The target was an MmcQ/YjbR family DNA-binding protein from Hyphomicrobiales.

Target sequence: MTYEEVRRIALAWPGVEDGTSYGTPALKIKGKFFTRLKEDGDSLVIKDVDPDERDMLMEASPDIFYITDHYKGWPMVLIRLSKAHPQQVKPLLFRSWKATAPKRLVKAFEEQAQAR

Starting antibody Fv, numbered sequentially along each chain: VH: EVKLHQSGAELVNPGASVKISCKAPGYDYLVNVLEWVKQRPGHGLEWIGEIWIGNGKINYNEKFKDKATFTADTSSNTAYMQLSSLTSDDSAVYYCAKTRAKYWGQGTTVTVSS VL: DIELTQSPSSMYASLGERVTITCKASQDIDHSLNWFQQKPGKSPKTLIYHTNYLMDGVPSRFSGSGSGQDYSLIISSLEFEDMGIYYCLQSRSYPRTFGGGTKLELK

In silico complex, binder last:
């Protein structure tokens, strides 16, 4: 998948907006860091992934999920978008959106989904 | 809170087999790994192995590869461990655990009659 | 297989004491170390994962530290409910392996 596909998926969620972080494309939620494309143009930074889940993702799909030393101290994982499927990326992005977005936006979004 | 529910205690004859179940309601993680652990007095805790429910990958501890067989039913979020050719050494409490043992089942006591 | 050596194997401590339990691995496990508590007749309860991440609902008096081969569980001020057996577990390598346990008793 591509960063443009990531944008299309995530911009559908309340409060998500385009931005930049460290000189590369990024998505923010009401000004808070959400995700970004790394300088290689292919790696996506996903937050809210604890080290145990990260290790399991990397064991399951080492060609897709990885980490560098910079990220070891953070609950984050790197994704090679060129190798990844939306089925692997969208659930992780959605979980991080729920953890980052204002609680009122999350509740309103979930209530509308239930009312359907 | 993730809660793992195991099947009830088993009293079995030597040489028989037993199948233990472990159910995890609300199992919705992208990567779901269920583990099995044996506990006996004097032998500590022993990791039997794991099953990756989504893709069916299995990692056995070499010590148990001829004793334990793992299966799973993804539609019911239930994992199973079958223990074969039971001896008194197989009498133990067996736990299921999830996500590198962050969550534990209540345990299943297996007693092999003498 | 990676061996985990816990120290001490048992100890007595008073209410309010600071308790330290250690787990030494036979090789570098790169922070892949969990701590869990087991009370008599009960299933294990994980307290700490990946060296120093606290499970939800675990009191803040529990903490973990370490790197490489050497890890510690710390209880800053012991309470009655902290009695039990404490185990470490490594998940760096297959098979996963447990420490021998540390029995913590009230003095």
């Amino acid at each position: 998948m591509t960063y443009e596909e990531v944008r299309r998926i995530a911009l559908a969620w309340p409060g998500v907006e385009d931005g930049t972080s460290y000189g590369t494309p990024a998505l923010k939620i009401k000004g808070k860091f959400f995700t970004r494309l790394k300088e290689d143009g292919d790696s996506l930074v996903i937050k809210d992934v604890d080290p145990d889940e990260r290790d399991m993702l990397m064991e399951a799909s080492p060609d897709i999920f990885y980490i560098t030393d910079h990220y070891k101290g953070w609950p984050m994982v790197l994704i090679r978008l060129s190798k990844a499927h939306p089925q692997q990326v969208k659930p992780l992005l959605f979980r991080s959106w729920k953890a980052t977005a204002p609680k009122r936006l999350v509740k309103a979004f979930e209530e509308q989904a239930q009312a359907r | 809170e993730v809660k793992l529910h195991q099947s009830g205690a088993e009293l079995v004859n030597p040489g028989a087999s037993v199948k233990i179940s472990c159910k995890a309601p609300g199992y919705d993680y992208l990567v779901n790994v269920l583990e099995w652990v044996k506990q006996r007095p004097g032998h500590g805790l022993e990791w039997i192995g794991e099953i990756w429910i989504g893709n069916g990958k299995i990692n056995y501890n070499e010590k148990f590869k001829d004793k334990a067989t793992f299966t799973a039913d993804t539609s019911s979020n239930t994992a199973y461990m079958q223990l074969s050719s039971l001896t008194s050494d197989d009498s133990a409490v067996y736990y299921c655990a999830k996500t590198r043992a962050k969550y534990w089942g209540q345990g299943t006591t297996v007693t092999v009659s003498s | 297989d990676i061996e985990l050596t816990q120290s001490p194997s048992s100890m007595y401590a008073s209410l309010g004491e600071r308790v330290t339990i250690t787990c030494k691995a036979s090789q570098d496990i790169d922070h892949s170390l969990n701590w869990f508590q087991q009370k008599p007749g009960k299933s294990p309860k994980t307290l700490i994962y990946h060296t120093n991440y606290l499970m939800d609902g675990v009191p803040s008096r529990f903490s973990g530290s370490g790197s490489g081969q050497d890890y510690s569980l710390i209880i800053s001020s012991l309470e009655f409910e902290d009695m039990g057996i404490y185990y470490c577990l490594q998940s760096r390598s297959y098979p996963r392996t447990f420490g021998g346990g540390t029995k913590l008793e009230l003095k």

Nothing was measured in a lab, so every structure and outcome here is a computed prediction.

The first variant was heavy-chain Y29W/R100K. Y29 had no steady target contact, while R100 formed salt bridges with the target's helical D52 and D55. The pair was expected to hurt, and the starting design remained the template. No reliable pose emerged, so neither replacement could be singled out.

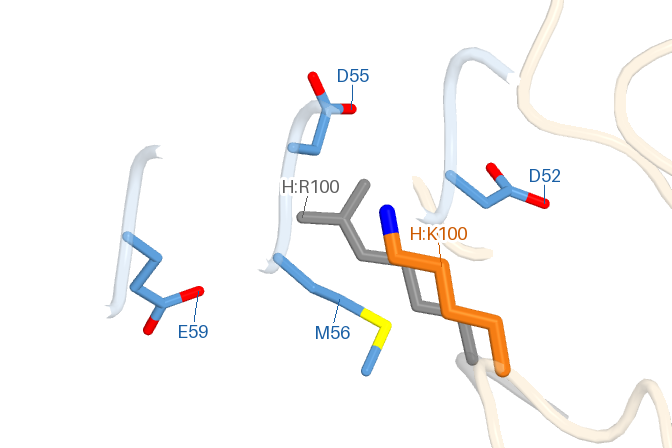
Heavy-chain R100K near target D52, D55, M56 and E59, with the old side chain gray, the new one orange and target residues blue. Here and below, any dashes link polar atoms that lie close in one sampled model; the description keeps to bonds found in a majority of the models.

Heavy-chain R100K was then combined with light-chain S32R/T51A. S32 only grazed target D55, and T51 made no steady contact. This variant was predicted to bind more tightly and became the template. K100 bridged only to D55 but rested against D52 and M56, while R32 added its own salt bridge to D55. Extra positive charge at this acidic patch probably outweighed the lost bridge.

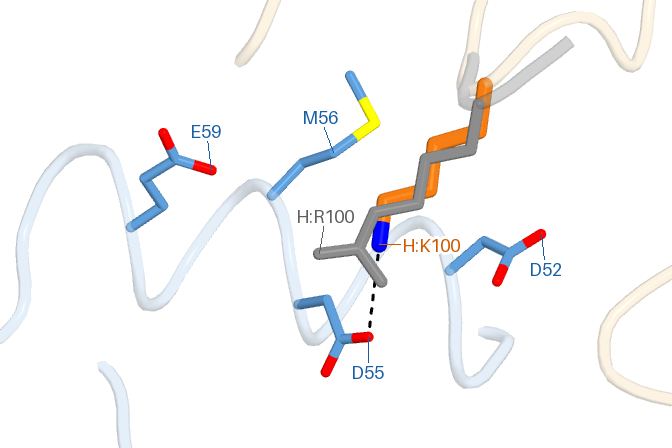
Heavy-chain R100K with target D52, D55, M56 and E59.

Next came heavy-chain D28S/V33F with light-chain Y53S. D28 brushed target P91, V33 lay against M56, and Y53 against P51. The result was a poorer predicted binder. F33 reached M56, L57 and A60, but the pose shifted, heavy-chain W52 lost M56 and E59, and neither serine made steady contact. Crowding at 33 or the missing ring at 53 could have been responsible.

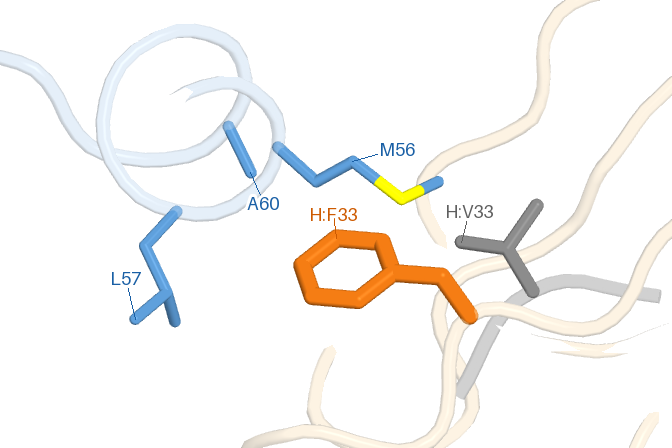
Heavy-chain V33F with target M56, L57 and A60.

Heavy-chain K57R/K102G with light-chain Y94G altered three polar contacts: K57 formed a salt bridge with target E59, K102 formed one with the loop residue D50, and Y94 hydrogen-bonded to E59. The combination was computed to be strongly unfavorable and gave no dependable pose. Glycine could supply neither charge nor a side-chain hydrogen bond, a likely explanation.

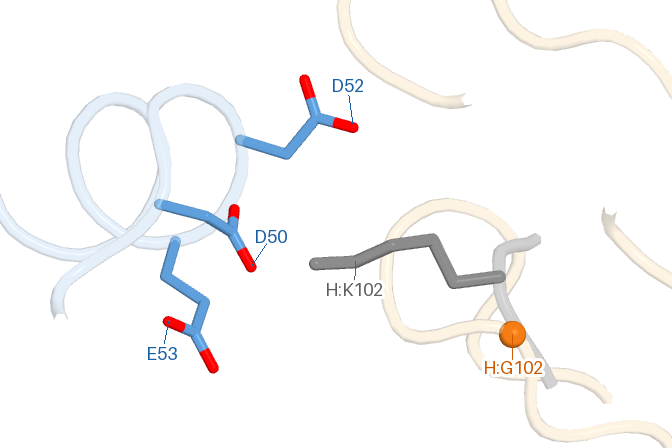
Heavy-chain K102G, laid onto the template's pose, with target D50, D52 and E53.

Heavy-chain K102R with light-chain Y53W changed the partners of target D50 and P51, respectively. It was expected to be a stronger binder and was kept as the template. R102 bridged both D50 and D52, and W53 covered P75 as well as P51, although heavy-chain L30 lost Q88. Arginine's broad charged group plausibly suited the paired carboxylates, and the larger ring the two prolines.

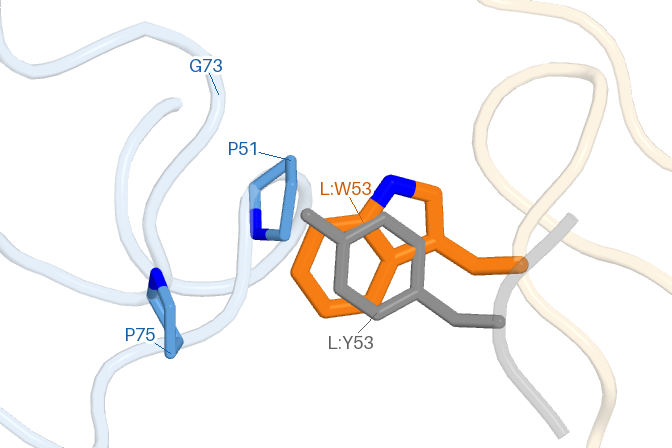
Light-chain Y53W with target P51, G73 and P75.

Heavy-chain I53L/A101L with light-chain M55Q involved three residues without steady target contacts. Predicted binding was about the same, and the template stood. The new residues also stayed clear of the target. Among other small changes, heavy-chain K100 took over from K57 in bridging E59, perhaps an even trade.

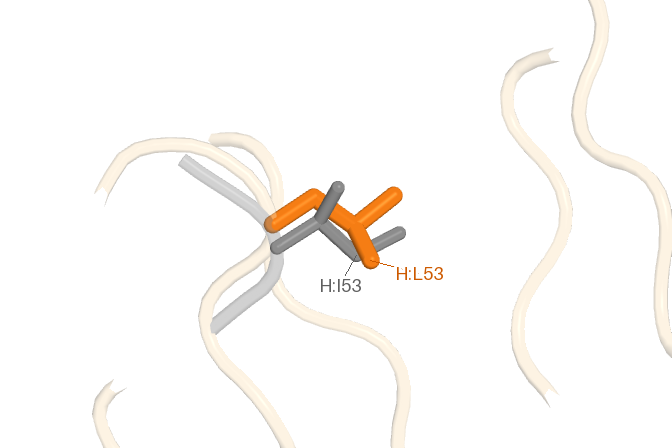
Heavy-chain I53L, with no target residue close enough to draw.

Heavy-chain V33F returned with light-chain Y94V, replacing residues that touched target M56 and E59, respectively. The variant was predicted to bind more weakly. F33 retained M56, but V94 lost E59, as did heavy-chain W52 and K57, although light-chain R96 gained a bridge to it. Both F33 variants had shifted the pose, suggesting that the ring was too bulky, though the lost tyrosine may also have mattered.

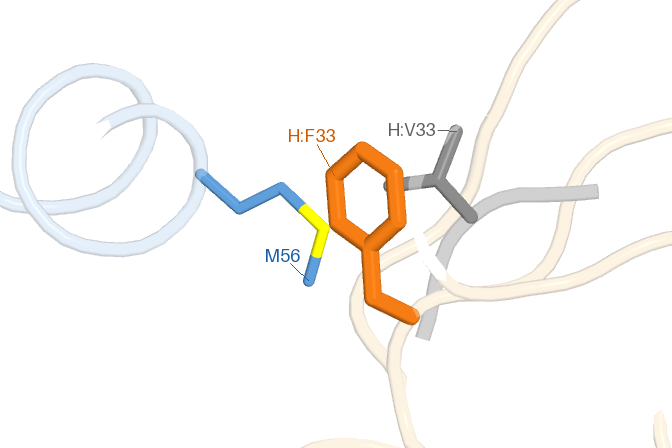
Heavy-chain V33F with target M56.

In heavy-chain Y29Q with light-chain R32K/N34R, the outgoing Y29 and N34 skimmed target R95 and D52, while R32 bridged D55. These replacements were expected to hurt badly. R34 gained a salt bridge to D52, but K32 hardly reached D55 and Q29 had no steady contact. Placement of charge apparently mattered more than its total.

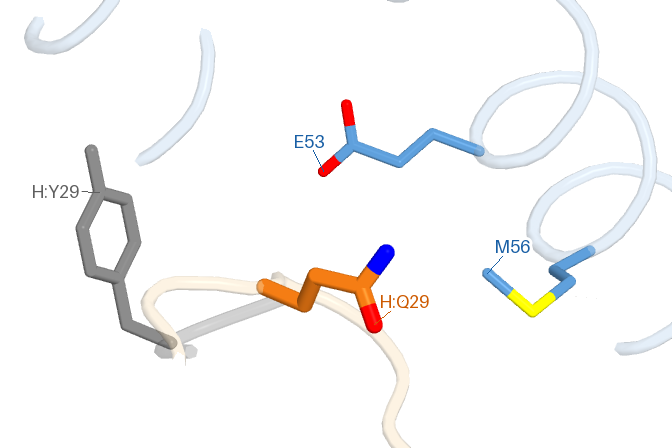
Heavy-chain Y29Q, with the old binder laid onto the new pose, and target E53 and M56.

Heavy-chain T99S/R102I was paired with light-chain Y94T. T99 lightly touched target D52 and M56, R102 bridged D50 and D52, and Y94 bonded to E59. This was a much poorer predicted binder, with no trustworthy pose. As before, removing the charge at 102 and the tyrosine at 94 together probably cost too much.

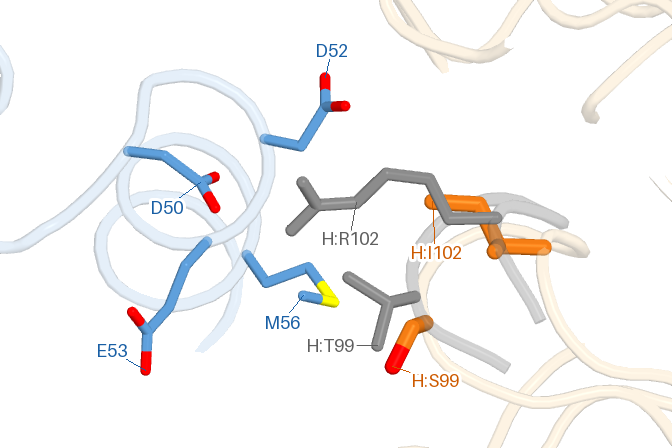
Heavy-chain R102I and T99S with target D50, D52, E53 and M56.

Heavy-chain N32Q/G54N with light-chain I29V changed loop residues that had no steady hold on the target. The set was computed to be favorable and became the template. None of the new residues made steady contact either, so the contacts did not explain the gain.

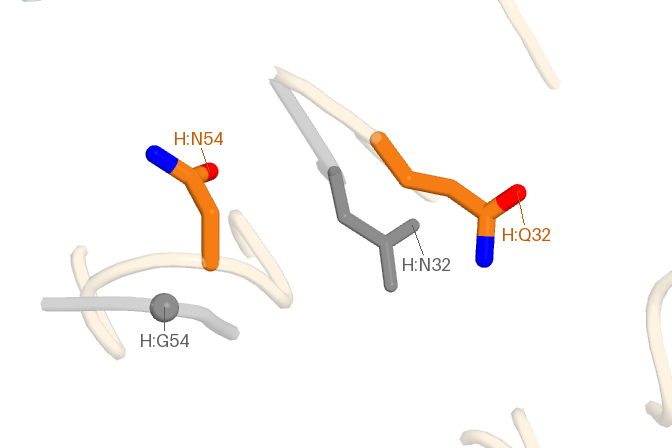
Heavy-chain N32Q and G54N, with no target residue within drawing range.

Heavy-chain L30M/R102N replaced a leucine lying against target L57, Q88 and L92, and the arginine bridging D50 and D52. The variant was expected to be a far weaker binder. The pose moved, M30 met R95 instead, and N102 held nothing steadily. Neutral asparagine could not form salt bridges, which was the likelier cause, though not an isolated one.

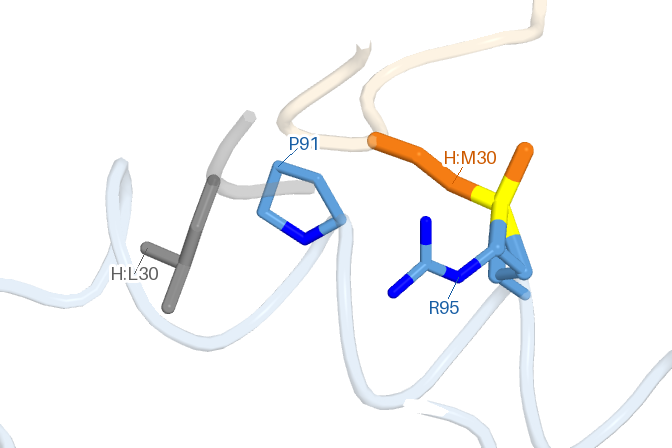
Heavy-chain L30M, with the old binder laid onto the new pose, and target P91 and R95.

Heavy-chain G56L/A101L put leucines at two positions lacking steady target contact. The pair was expected to help and was carried into the template. Neither leucine settled on the target, but heavy-chain K100 gained contact with M56, possibly through a change in loop shape. A101L had earlier been part of a neutral variant, which hinted at G56L without proving it.

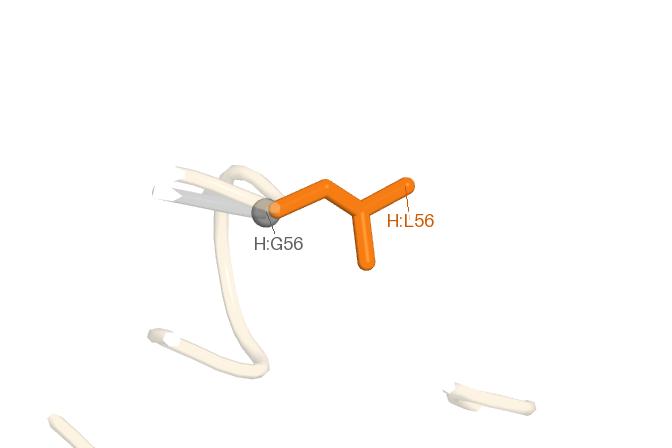
Heavy-chain G56L, with no target residue near enough to show.

Heavy-chain N54Q came with the light-chain reversions V29I/W53Y. Only W53 had steady contacts, with target P51, W74 and P75. Binding was predicted to be weaker. Y53 kept just P51, suggesting that tryptophan's reach to the W74 and P75 loop was useful.

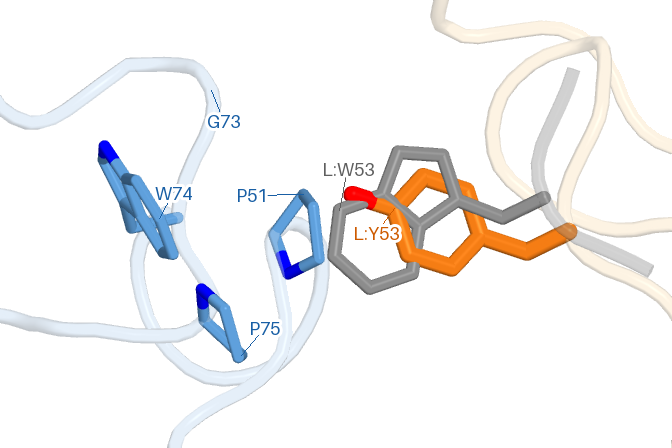
Light-chain W53Y with target P51, G73, W74 and P75.

Heavy-chain I53L with light-chain H31Y changed two residues that sat off the interface. It was computed to make little difference and was not kept. Both positions remained out of contact, although heavy-chain V31 picked up target L57.

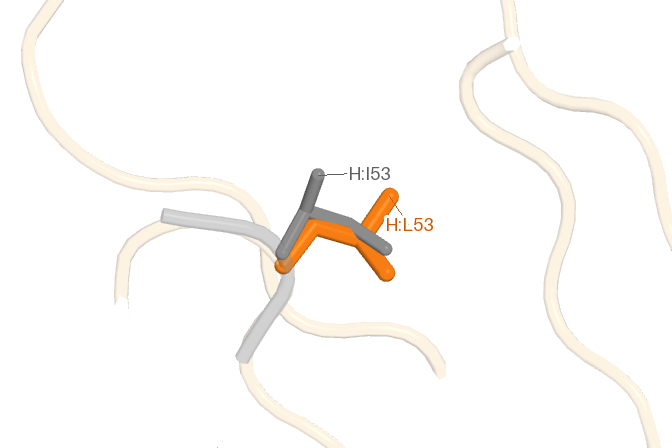
Heavy-chain I53L, without any target residue close by.

Heavy-chain L56G was tested with light-chain R32Y/L33V. Neither leucine had steady contact, whereas R32 bridged target D55. The variant was predicted to bind far more weakly. Y32 lay against D55 and hydrogen-bonded to it, but heavy-chain K100 lost its packing with D55 and M56, and light-chain Y94 lost its bond to E59. A neutral ring was probably a poor substitute for arginine, and undoing G56L may have added to the cost.

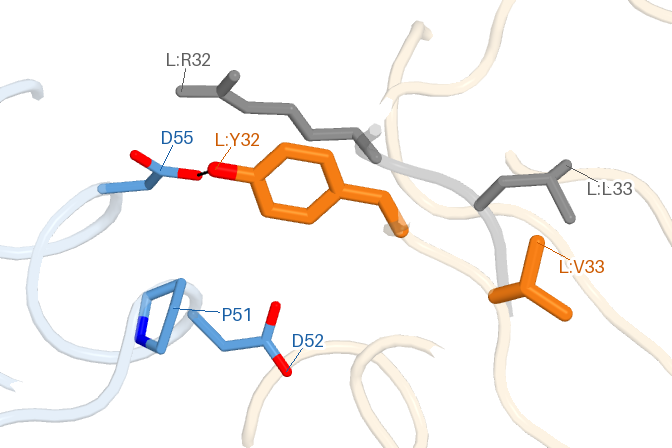
Light-chain R32Y and L33V with target P51, D52 and D55.

Heavy-chain Y29F/N59Y/R102A changed a tyrosine resting on target P91, an asparagine grazing E59, and the arginine at D50 and D52. It was computed to be highly unfavorable, and no convincing pose formed. Every variant lacking a positive charge at 102 had fared very poorly, making R102A the main suspect.

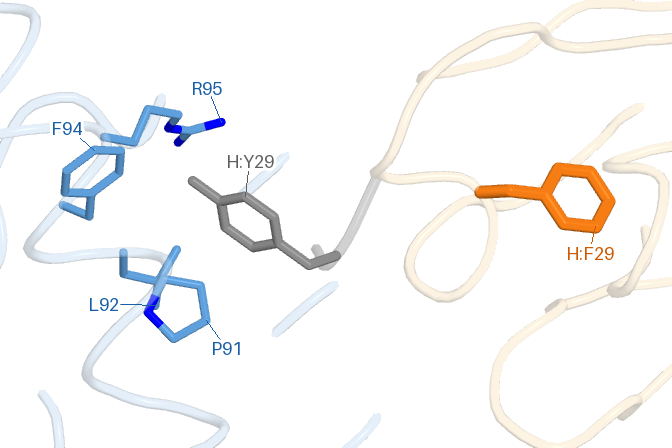
Heavy-chain Y29F, laid onto the template's pose, with target P91, L92, F94 and R95.

Heavy-chain I53L with light-chain L33V again involved no steady target contacts. Predicted binding was essentially unchanged, and the template stayed. The new residues remained off the target, while heavy-chain V31 gained L57. This suggested that L33V had contributed little to the earlier loss alongside R32Y.

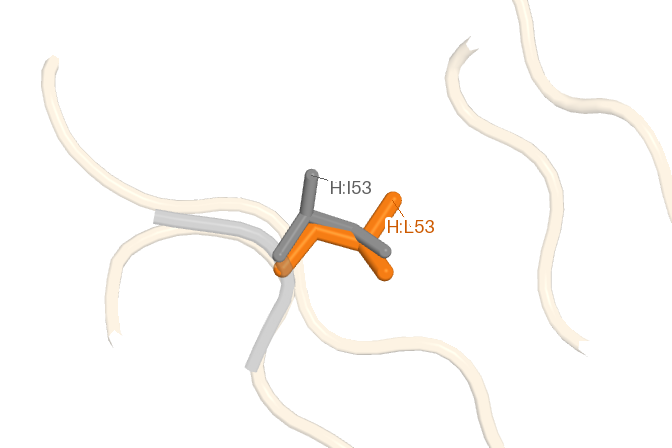
Heavy-chain I53L, with no target residue in range.

The best design carried heavy-chain N32Q/G54N/G56L/R100K/A101L/K102R and light-chain I29V/S32R/T51A/Y53W. It was a far better predicted binder than the start, with a confidently modelled interface.

Its sequence was: VH: EVKLHQSGAELVNPGASVKISCKAPGYDYLVQVLEWVKQRPGHGLEWIGEIWINNLKINYNEKFKDKATFTADTSSNTAYMQLSSLTSDDSAVYYCAKTKLRYWGQGTTVTVSS VL: DIELTQSPSSMYASLGERVTITCKASQDVDHRLNWFQQKPGKSPKTLIYHANWLMDGVPSRFSGSGSGQDYSLIISSLEFEDMGIYYCLQSRSYPRTFGGGTKLELK

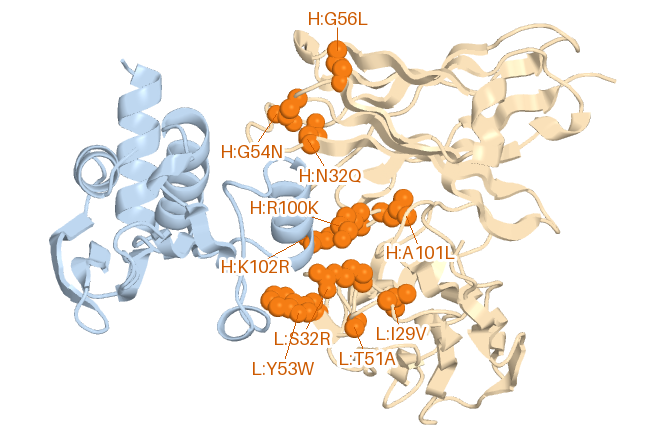
The whole final complex, with the target pale blue, the binder pale orange and side chains that differ from the start as orange spheres.

The predictions favored well-placed positive charges along the target's acidic stretch: heavy-chain R102 at D50 and D52, heavy-chain K100 and light-chain R32 at D55, and heavy-chain K57 at E59, where light-chain Y94 added a hydrogen bond. They also favored a large aromatic, light-chain W53, across P51, W74 and P75. Heavy-chain V33 and W52 covered M56, while heavy-chain Y29 and L30 met the P91 to R95 helix. The set of heavy-chain Q32, N54, L56 and L101 and light-chain V29 came with predicted gains that direct contacts did not explain.

The changes to avoid, by these predictions, were a neutral residue at heavy-chain 102, phenylalanine at heavy-chain 33, lysine or tyrosine at light-chain 32, and smaller side chains at light-chain 53 or 94. Because replacements were always tested in groups, each of these preferences remained an inference.